Changes to a nanobody designed against a sigma-70 domain protein

The target was an RNA polymerase sigma-70 domain-containing protein from Bacillota.

Target sequence: MAGFLSSLAFFIKQLSLLVSYVKNNAFPQPLSPSEEKYYLQRMAEGDLEARNLLIEHNLRLVAHIVKKFENTGEDQEDLISTGTIGLIKAIESFSEGKGTKLATYAARCIENEIFMSLDMHECNRMM

Starting nanobody, numbered sequentially along the chain: QVQLQESGGGLVQPGGSLRLSCAASGDVDSILSVGWYRQSPGKQRELVATINSAGMTKHVYSVKGRFTISRENAKNAWYLQMNSLKPEDTGVYYCHAAFVDLTESWGQGTQVTVSS

Co-folded model of the target and the binder:
Amino acid sequence: MAGFLSSLAFFIKQLSLLVSYVKNNAFPQPLSPSEEKYYLQRMAEGDLEARNLLIEHNLRLVAHIVKKFENTGEDQEDLISTGTIGLIKAIESFSEGKGTKLATYAARCIENEIFMSLDMHECNRMM
Amino acid sequence: QVQLQESGGGLVQPGGSLRLSCAASGDVDSILSVGWYRQSPGKQRELVATINSAGMTKHVYSVKGRFTISRENAKNAWYLQMNSLKPEDTGVYYCHAAFVDLTESWGQGTQVTVSS
């Protein structure tokens, strides 16, 4: 119960940060390659603060990807929520040494999550 | 750096068909997704259809069942097959590529006119 509420609070914080960054058109700069490598290693060792920092410094990917759907009639809050879930999954599942950059992997995970969610919405409406 | 070149636009009667093509040159491996946008007279540019690097597609409601986005990996080309065209489909159609580094590239656009 407490772990669920803590994860929900973090998720809501990320949504609030995303809205603020989009409104101000000012995203934090991406981590440098050395910073990214450092925090990825810390996360692999169980450091939750490193995980959270990696998520926060990649929120711009969610905003960028969601923007292409803004005039499609999809609910923007749903798109942002779904994209943020995709980012969190990507950060938690990323594996160094496969030749793919974190941002590339995360961007694909974010898009895939959004596309899967849109398909489920269409299925539910048809039922 | 990626450059996009659209082709296939033209004048067509209502109910007709057109196939738009978008050819990409340069570092195409950095492309996250490709989309077709259109700008109708007096309106903002809007998404029509998009396809991601996994081949999943999405079409906006107004064109679903009539338009189909696809890609041909061997040619680094993307297509929009437009069937059952209506006068409200008239506009300039742009190919758009999104990249993982938050950059994007647009083609110069191709005119589609649906009129009697």
């Amino acid at each position: 119960m407490a772990g669920f509420l803590s994860s929900l609070a973090f998720f809501i914080k990320q949504l609030s940060l995303l809205v603020s960054y989009v409104k101000n058109n000012a995203f934090p700069q991406p981590l440098s390659p050395s910073e990214e490598k450092y925090y990825l290693q810390r996360m692999a060792e169980g450091d939750l603060e490193a995980r959270n920092l990696l998520i926060e410094h990649n929120l711009r990917l969610v905003a960028h990807i969601v923007k292409k759907f803004e005039n499609t009639g999809e609910d923007q809050e749903d798109l942002i929520s779904t994209g943020t879930i995709g980012l969190i999954k990507a950060i938690e599942s990323f594996s160094e040494g496969k030749g793919t950059k974190l941002a590339t992997y995360a961007a694909r995970c974010i898009e895939n999550e959004i596309f899967m969610s849109l398909d489920m919405h269409e299925c539910n409406r048809m039922m | 750096q990626v450059q996009l070149q659209e082709s296939g636009g033209g004048l067509v009667q209502p109910g007709g068909s057109l196939r738009l093509s978008c050819a990409a040159s340069g570092d195409v491996d950095s492309i996250l997704s490709v989309g077709w946008y259109r700008q109708s007279p007096g309106k903002q540019r809007e998404l029509v259809a998009t396809i991601n690097s996994a081949g999943m597609t999405k079409h906006v409601y107004s064109v679903k069942g009539r338009f189909t986005i696809s890609r041909e990996n061997a040619k680094n080309a993307w297509y929009l097959q437009m069937n059952s065209l209506k006068p409200e489909d008239t506009g300039v159609y742009y190919c758009h590529a999104a990249f993982v580094d938050l950059t994007e590239s647009w083609g110069q656009g191709t005119q589609v006119t649906v009129s009697s």

Nothing was measured in the lab, so every structure, contact and outcome described here is a computed prediction.

The first mutant changed the nanobody's serine 33 to arginine and methionine 56 to valine, and it ranked lower than the starting design. Ser33, in CDR1, had hydrogen-bonded to the target's Lys68 and Glu111, while Met56, in CDR2, had rested against the target's Phe115 and Met116. The mutant could not be placed reliably on the target, so its contacts were unknown. Arginine might have been too long and positive beside Lys68, or valine too short to replace methionine.

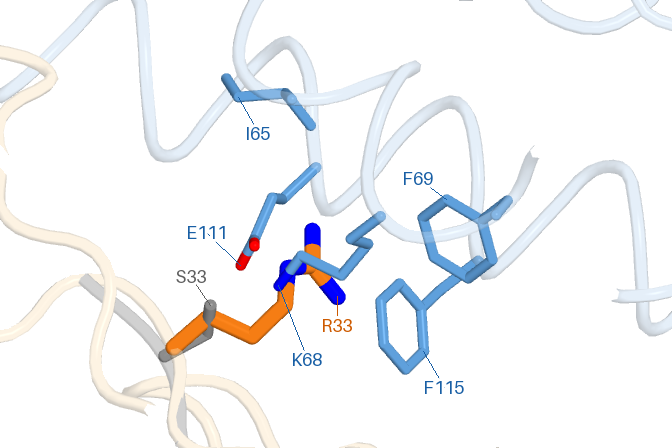
Serine 33 to arginine, overlaid on the earlier pose near the target's Lys68 and Glu111, with the old side chain gray, the new one orange and target residues blue. Only one of the repeated predictions is pictured each time, with dashes for its possible hydrogen bonds; only those that persist from model to model count as bonds in the text.

Changing leucine 32 to aspartate and leucine 102 to asparagine gave a lower rank. In CDR1, Leu32 had packed against the target's Ile65, Ala107, Arg108 and Glu111; in CDR3, Leu102 had lain against its Arg60, Leu61 and His64. No dependable pose emerged. Both changes put polar groups where hydrocarbon had covered helical surface, a plausible cost, though their effects could not be separated.

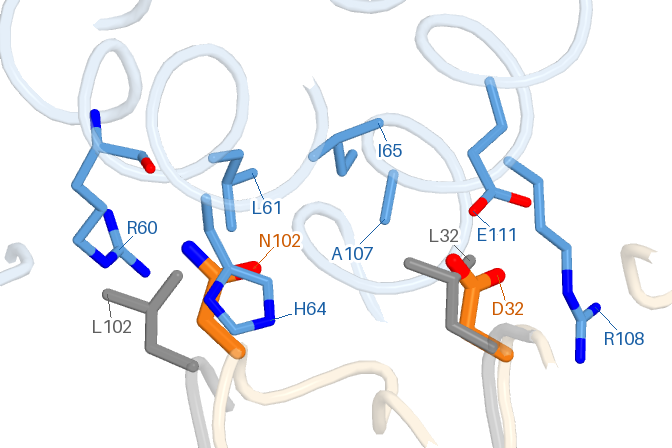
Leucine 32 to aspartate and leucine 102 to asparagine, overlaid on the earlier pose, with the target's Leu61, His64, Ile65 and Ala107.

A mutant with leucine 32 to isoleucine and asparagine 52 to glutamate ranked below the start, and its placement was uncertain. Isoleucine is as hydrophobic as leucine but branches closer to the backbone, so it might have fitted differently against the target's Ile65 and Ala107. Asn52, in CDR2, had touched the target's Phe115, and glutamate would bring a negative charge toward that ring and the nearby Glu111. Either change could have been responsible.

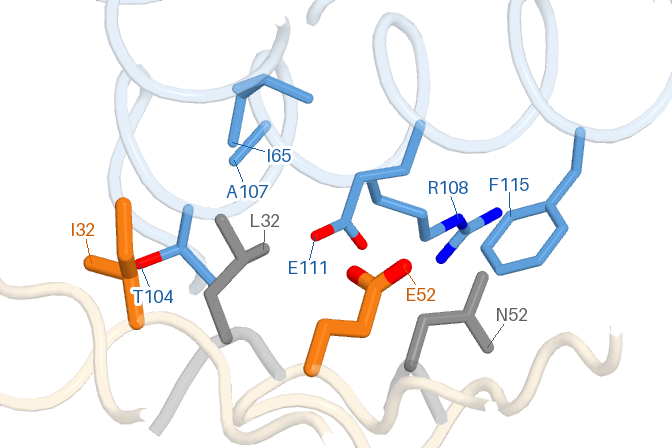
Leucine 32 to isoleucine and asparagine 52 to glutamate, with the target's Ile65, Ala107, Glu111 and Phe115.

With asparagine 52 to serine alone, the rank stayed about the same. Serine touched the target's Phe115 as asparagine had, suggesting that the amide was dispensable. In the nanobody's framework, Tyr37 gained a hydrogen bond to the backbone of the target's Lys68, while Val60 lost contact with its Thr72. The starting design was retained.

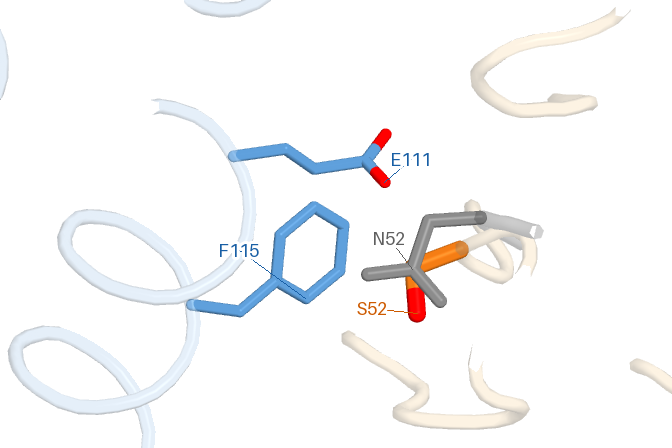
Asparagine 52 to serine, with the target's Glu111 and Phe115.

Leucine 102 to serine ranked lower and left the model without a trustworthy pose. As a single change, it showed that this CDR3 position mattered. A small hydroxyl side chain probably could not cover the target's Arg60, Leu61 and His64 as leucine had.

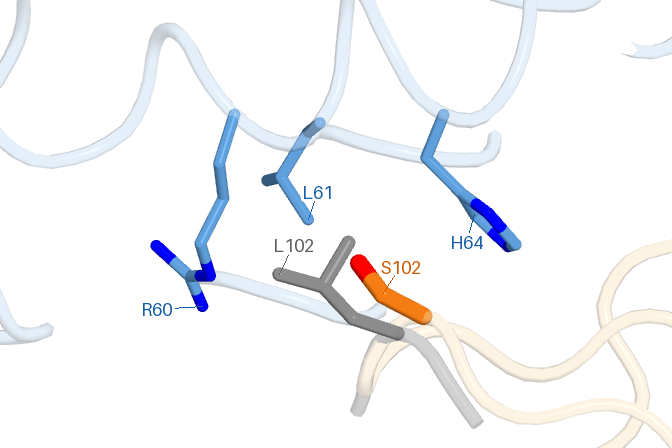
Leucine 102 to serine, with the target's Arg60, Leu61 and His64.

The next mutant combined methionine 56 to lysine with valine 100 to histidine, and the rank fell. Lysine would bring a charge to the hydrophobic patch formed by the target's Phe115 and Met116, and histidine would put a larger, polar ring where CDR3's Val100 had met the target's Thr104. With the complex too uncertain to interpret, neither could be singled out.

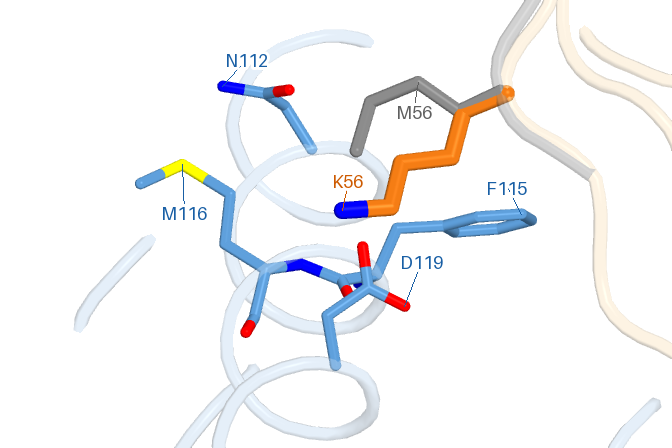
Methionine 56 to lysine, overlaid on the earlier pose, with the target's Phe115 and Met116.

Serine 53 to arginine, in CDR2, ranked lower than the start, with no settled pose. Ser53 had only grazed the target's Arg108, so lost contacts explained little. Added bulk, or a positive charge beside that arginine, was a likelier cause.

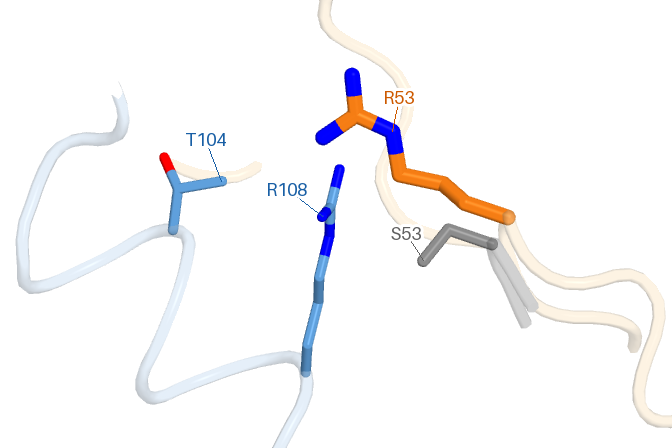
Serine 53 to arginine, with the target's Thr104 and Arg108.

Changing only leucine 32 to lysine lowered the rank, and the nanobody could not be positioned with confidence. Although the target's Glu111 offered a possible salt bridge, leucine had also sat against its Ile65, Ala107 and Arg108. The result suggested that this site suited a compact nonpolar group better than a long, charged one.

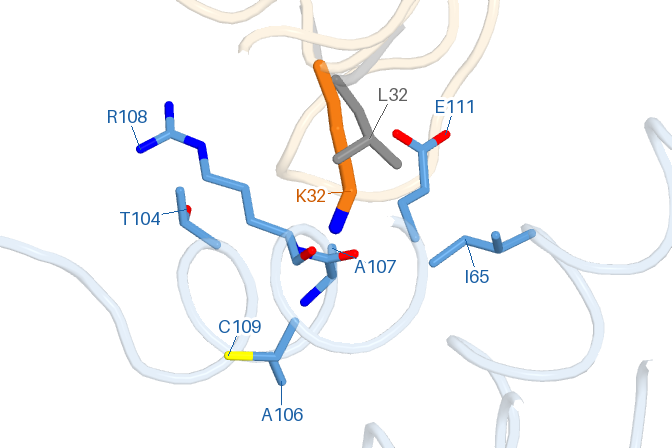
Leucine 32 to lysine, overlaid on the earlier pose, with the target's Ile65, Ala107, Arg108 and Glu111.

Serine 53 to isoleucine, together with leucine 102 to glutamate, ranked lower and yielded no reliable complex. Isoleucine added bulk where serine had just brushed the target's Arg108, and glutamate put a charge where leucine had covered its Leu61. The latter fitted the earlier results with polar residues at 102, but the pairing left the cause open.

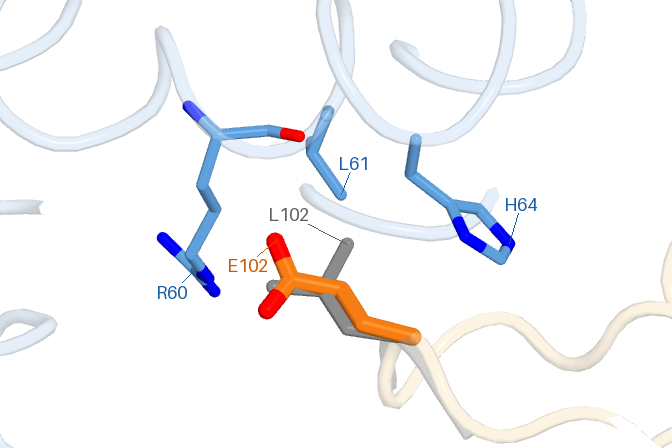
Leucine 102 to glutamate, with the target's Arg60, Leu61 and His64.

The rank dropped when serine 33 was changed to glycine, and the pose became uncertain. Glycine has no hydroxyl to offer the target's Lys68 and Glu111, with which Ser33 had formed hydrogen bonds, and it may also have loosened CDR1. Small size alone was apparently not enough here.

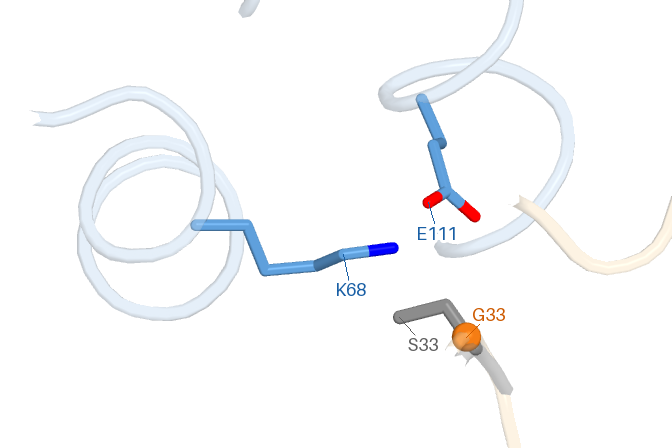
Serine 33 to glycine, with the target's Lys68 and Glu111.

Asparagine 52 to serine, paired with leucine 102 to methionine, ranked higher and became the best design so far. Ser52 touched the target's Glu111 as well as Phe115. Met102 gave up leucine's contact with the target's Arg60, stayed against Leu61 and His64, and added a backbone hydrogen bond to His64. Elsewhere, the nanobody's Leu47 reached the target's Phe69, while its Lys58 left Phe115 and came close to the like-charged Arg125. Since Ser52 alone had made no clear difference, the flexible, nonpolar methionine was the likelier contributor, although it was never tested by itself. Both changes were carried forward.

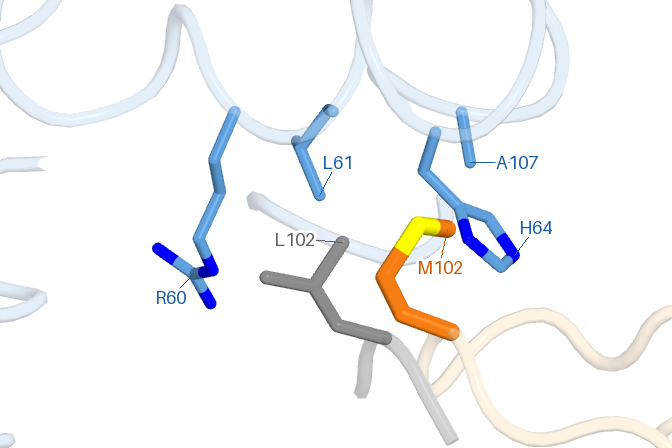
Leucine 102 to methionine, with the target's Arg60, Leu61 and His64.

On that background, lysine 58 to tyrosine ranked far higher. This CDR2 lysine had formed salt bridges with the target's Glu74 and Glu122 and touched Leu118, but it had also sat near the positive Arg125. Tyrosine packed against the target's Phe69, Glu74 and Leu118 and hydrogen-bonded to Glu74. The ring probably covered this partly hydrophobic surface better while keeping a polar link to the glutamate, and removing the repulsion may have helped. The mutant became the best design so far.

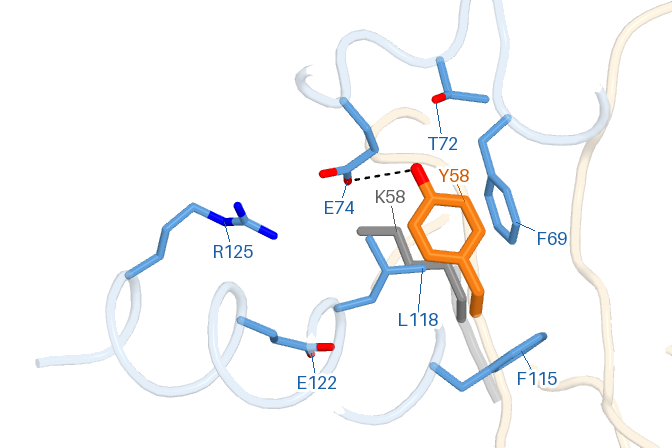
Lysine 58 to tyrosine, with the target's Phe69, Glu74, Leu118, Glu122 and Arg125.

Changing leucine 32 to tyrosine and threonine 50 to alanine gave a mutant that ranked below the best design so far. Tyr32 stayed against the target's Ile65 and Ala107 and added packing and a hydrogen bond with His64, but it lost leucine's contacts with Arg108 and Glu111. In CDR2, Ala50 still touched the target's Phe115 but no longer reached Phe69 as threonine had. The nanobody's Ser53 gained a backbone hydrogen bond to the target's Glu111, and its Val100 reached the target's Ala103. These gains apparently did not offset the lost packing, though which change cost more was unclear.

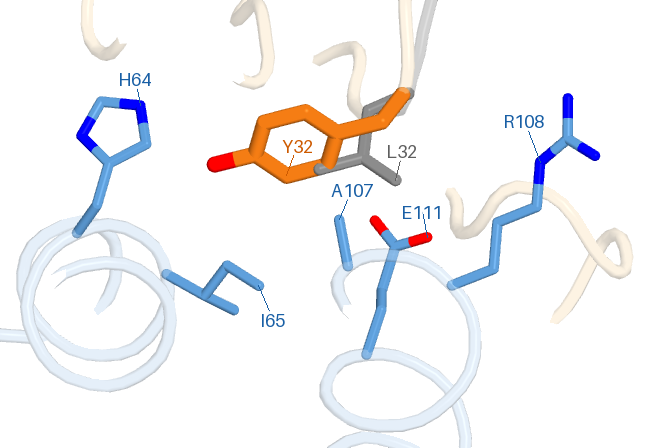
Leucine 32 to tyrosine, with the target's His64, Ile65, Ala107, Arg108 and Glu111.

Aspartate 29 to glutamate with tyrosine 58 to tryptophan left the rank essentially unchanged. In CDR1, Asp29 had only skimmed the target's Arg108, and Glu29 made no lasting contact. Trp58 kept the hydrogen bond to the target's Glu74 and packed against Phe69, Thr72, Phe115 and Leu118. The nanobody's Thr50 gained a hydrogen bond to the target's Lys68 and its Val100 touched Ala103, while its Leu32 lost Arg108. Another hydrogen-bonding aromatic thus seemed acceptable at 58, at least in this pairing, but neither change was kept.

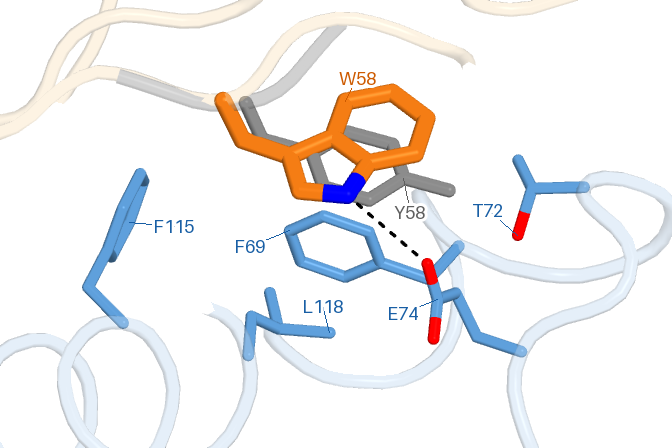
Tyrosine 58 to tryptophan, with the target's Phe69, Thr72, Glu74, Phe115 and Leu118.

Alanine 98 to leucine, in CDR3, ranked higher and became the best design so far. Alanine had made no consistent contact, whereas leucine reached the target's Ile65 and Lys68, and the nanobody's Met102 now touched Ile65 too. The longer side chain probably filled an empty space against the helix, where the hydrocarbon stem of a lysine can serve as packing surface.

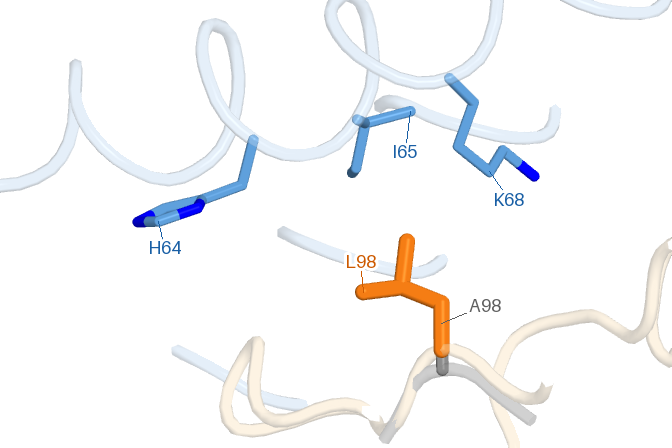
Alanine 98 to leucine, with the target's His64, Ile65 and Lys68.

Reverting tyrosine 58 to lysine ranked lower than the best design so far. Tyr58 had lain against the target's Phe69, Thr72, Glu74 and Leu118, with a hydrogen bond to Glu74. Lysine formed a salt bridge with Glu74 and still touched Leu118, but it lost Phe69 and Thr72, and the nanobody's Leu98 slipped away from the target's Lys68. No close approach to Arg125 appeared this time, which pointed to ring packing as tyrosine's main advantage. Tyr58 was retained.

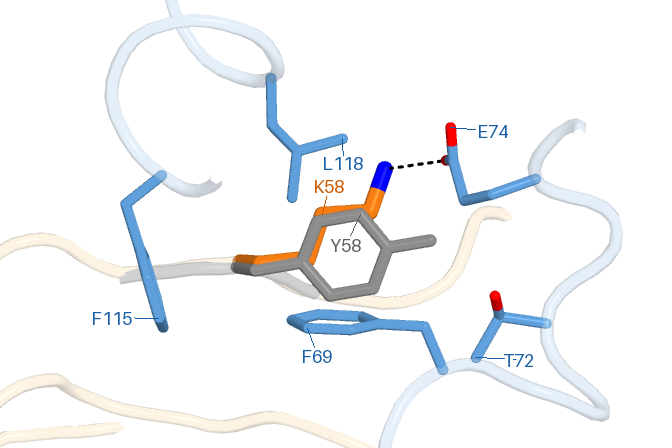
Tyrosine 58 to lysine, with the target's Phe69, Thr72, Glu74 and Leu118.

The best design overall carried asparagine 52 to serine, lysine 58 to tyrosine, alanine 98 to leucine and leucine 102 to methionine. It ranked far higher than the start, and its interface was predicted with confidence.

Final sequence: QVQLQESGGGLVQPGGSLRLSCAASGDVDSILSVGWYRQSPGKQRELVATISSAGMTYHVYSVKGRFTISRENAKNAWYLQMNSLKPEDTGVYYCHALFVDMTESWGQGTQVTVSS

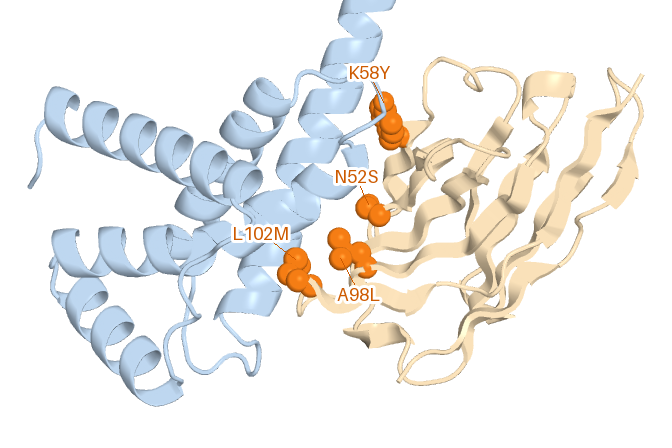
The whole final complex, with the target pale blue, the nanobody pale orange and the side chains that differ from the start as orange spheres.

Against this target, the predictions favored nonpolar packing on the helices, supported by well-placed hydrogen bonds. At nanobody position 58 they favored an aromatic side chain that could cover the target's Phe69 and Leu118 and hydrogen-bond to Glu74. They favored leucine at 32 against the target's Ile65 and Ala107, leucine at 98 against Ile65 and Lys68, and a sizeable hydrophobic residue such as methionine at 102 against Leu61 and His64. Serine at 33 was preferred between the target's Lys68 and Glu111, and either serine or asparagine served at 52. The nanobody's Thr50 and Met56 on the target's Phe115, and its Val100 on Thr104, remained in the final interface, though none was tested alone.

The predictions argued against lysine at 32 or 58, glycine at 33, arginine at 53 and serine at 102. Less firmly, because the evidence came from paired changes, they discouraged other polar or charged replacements at 32, 56 and 102, and extra bulk at 33, 53 and 100.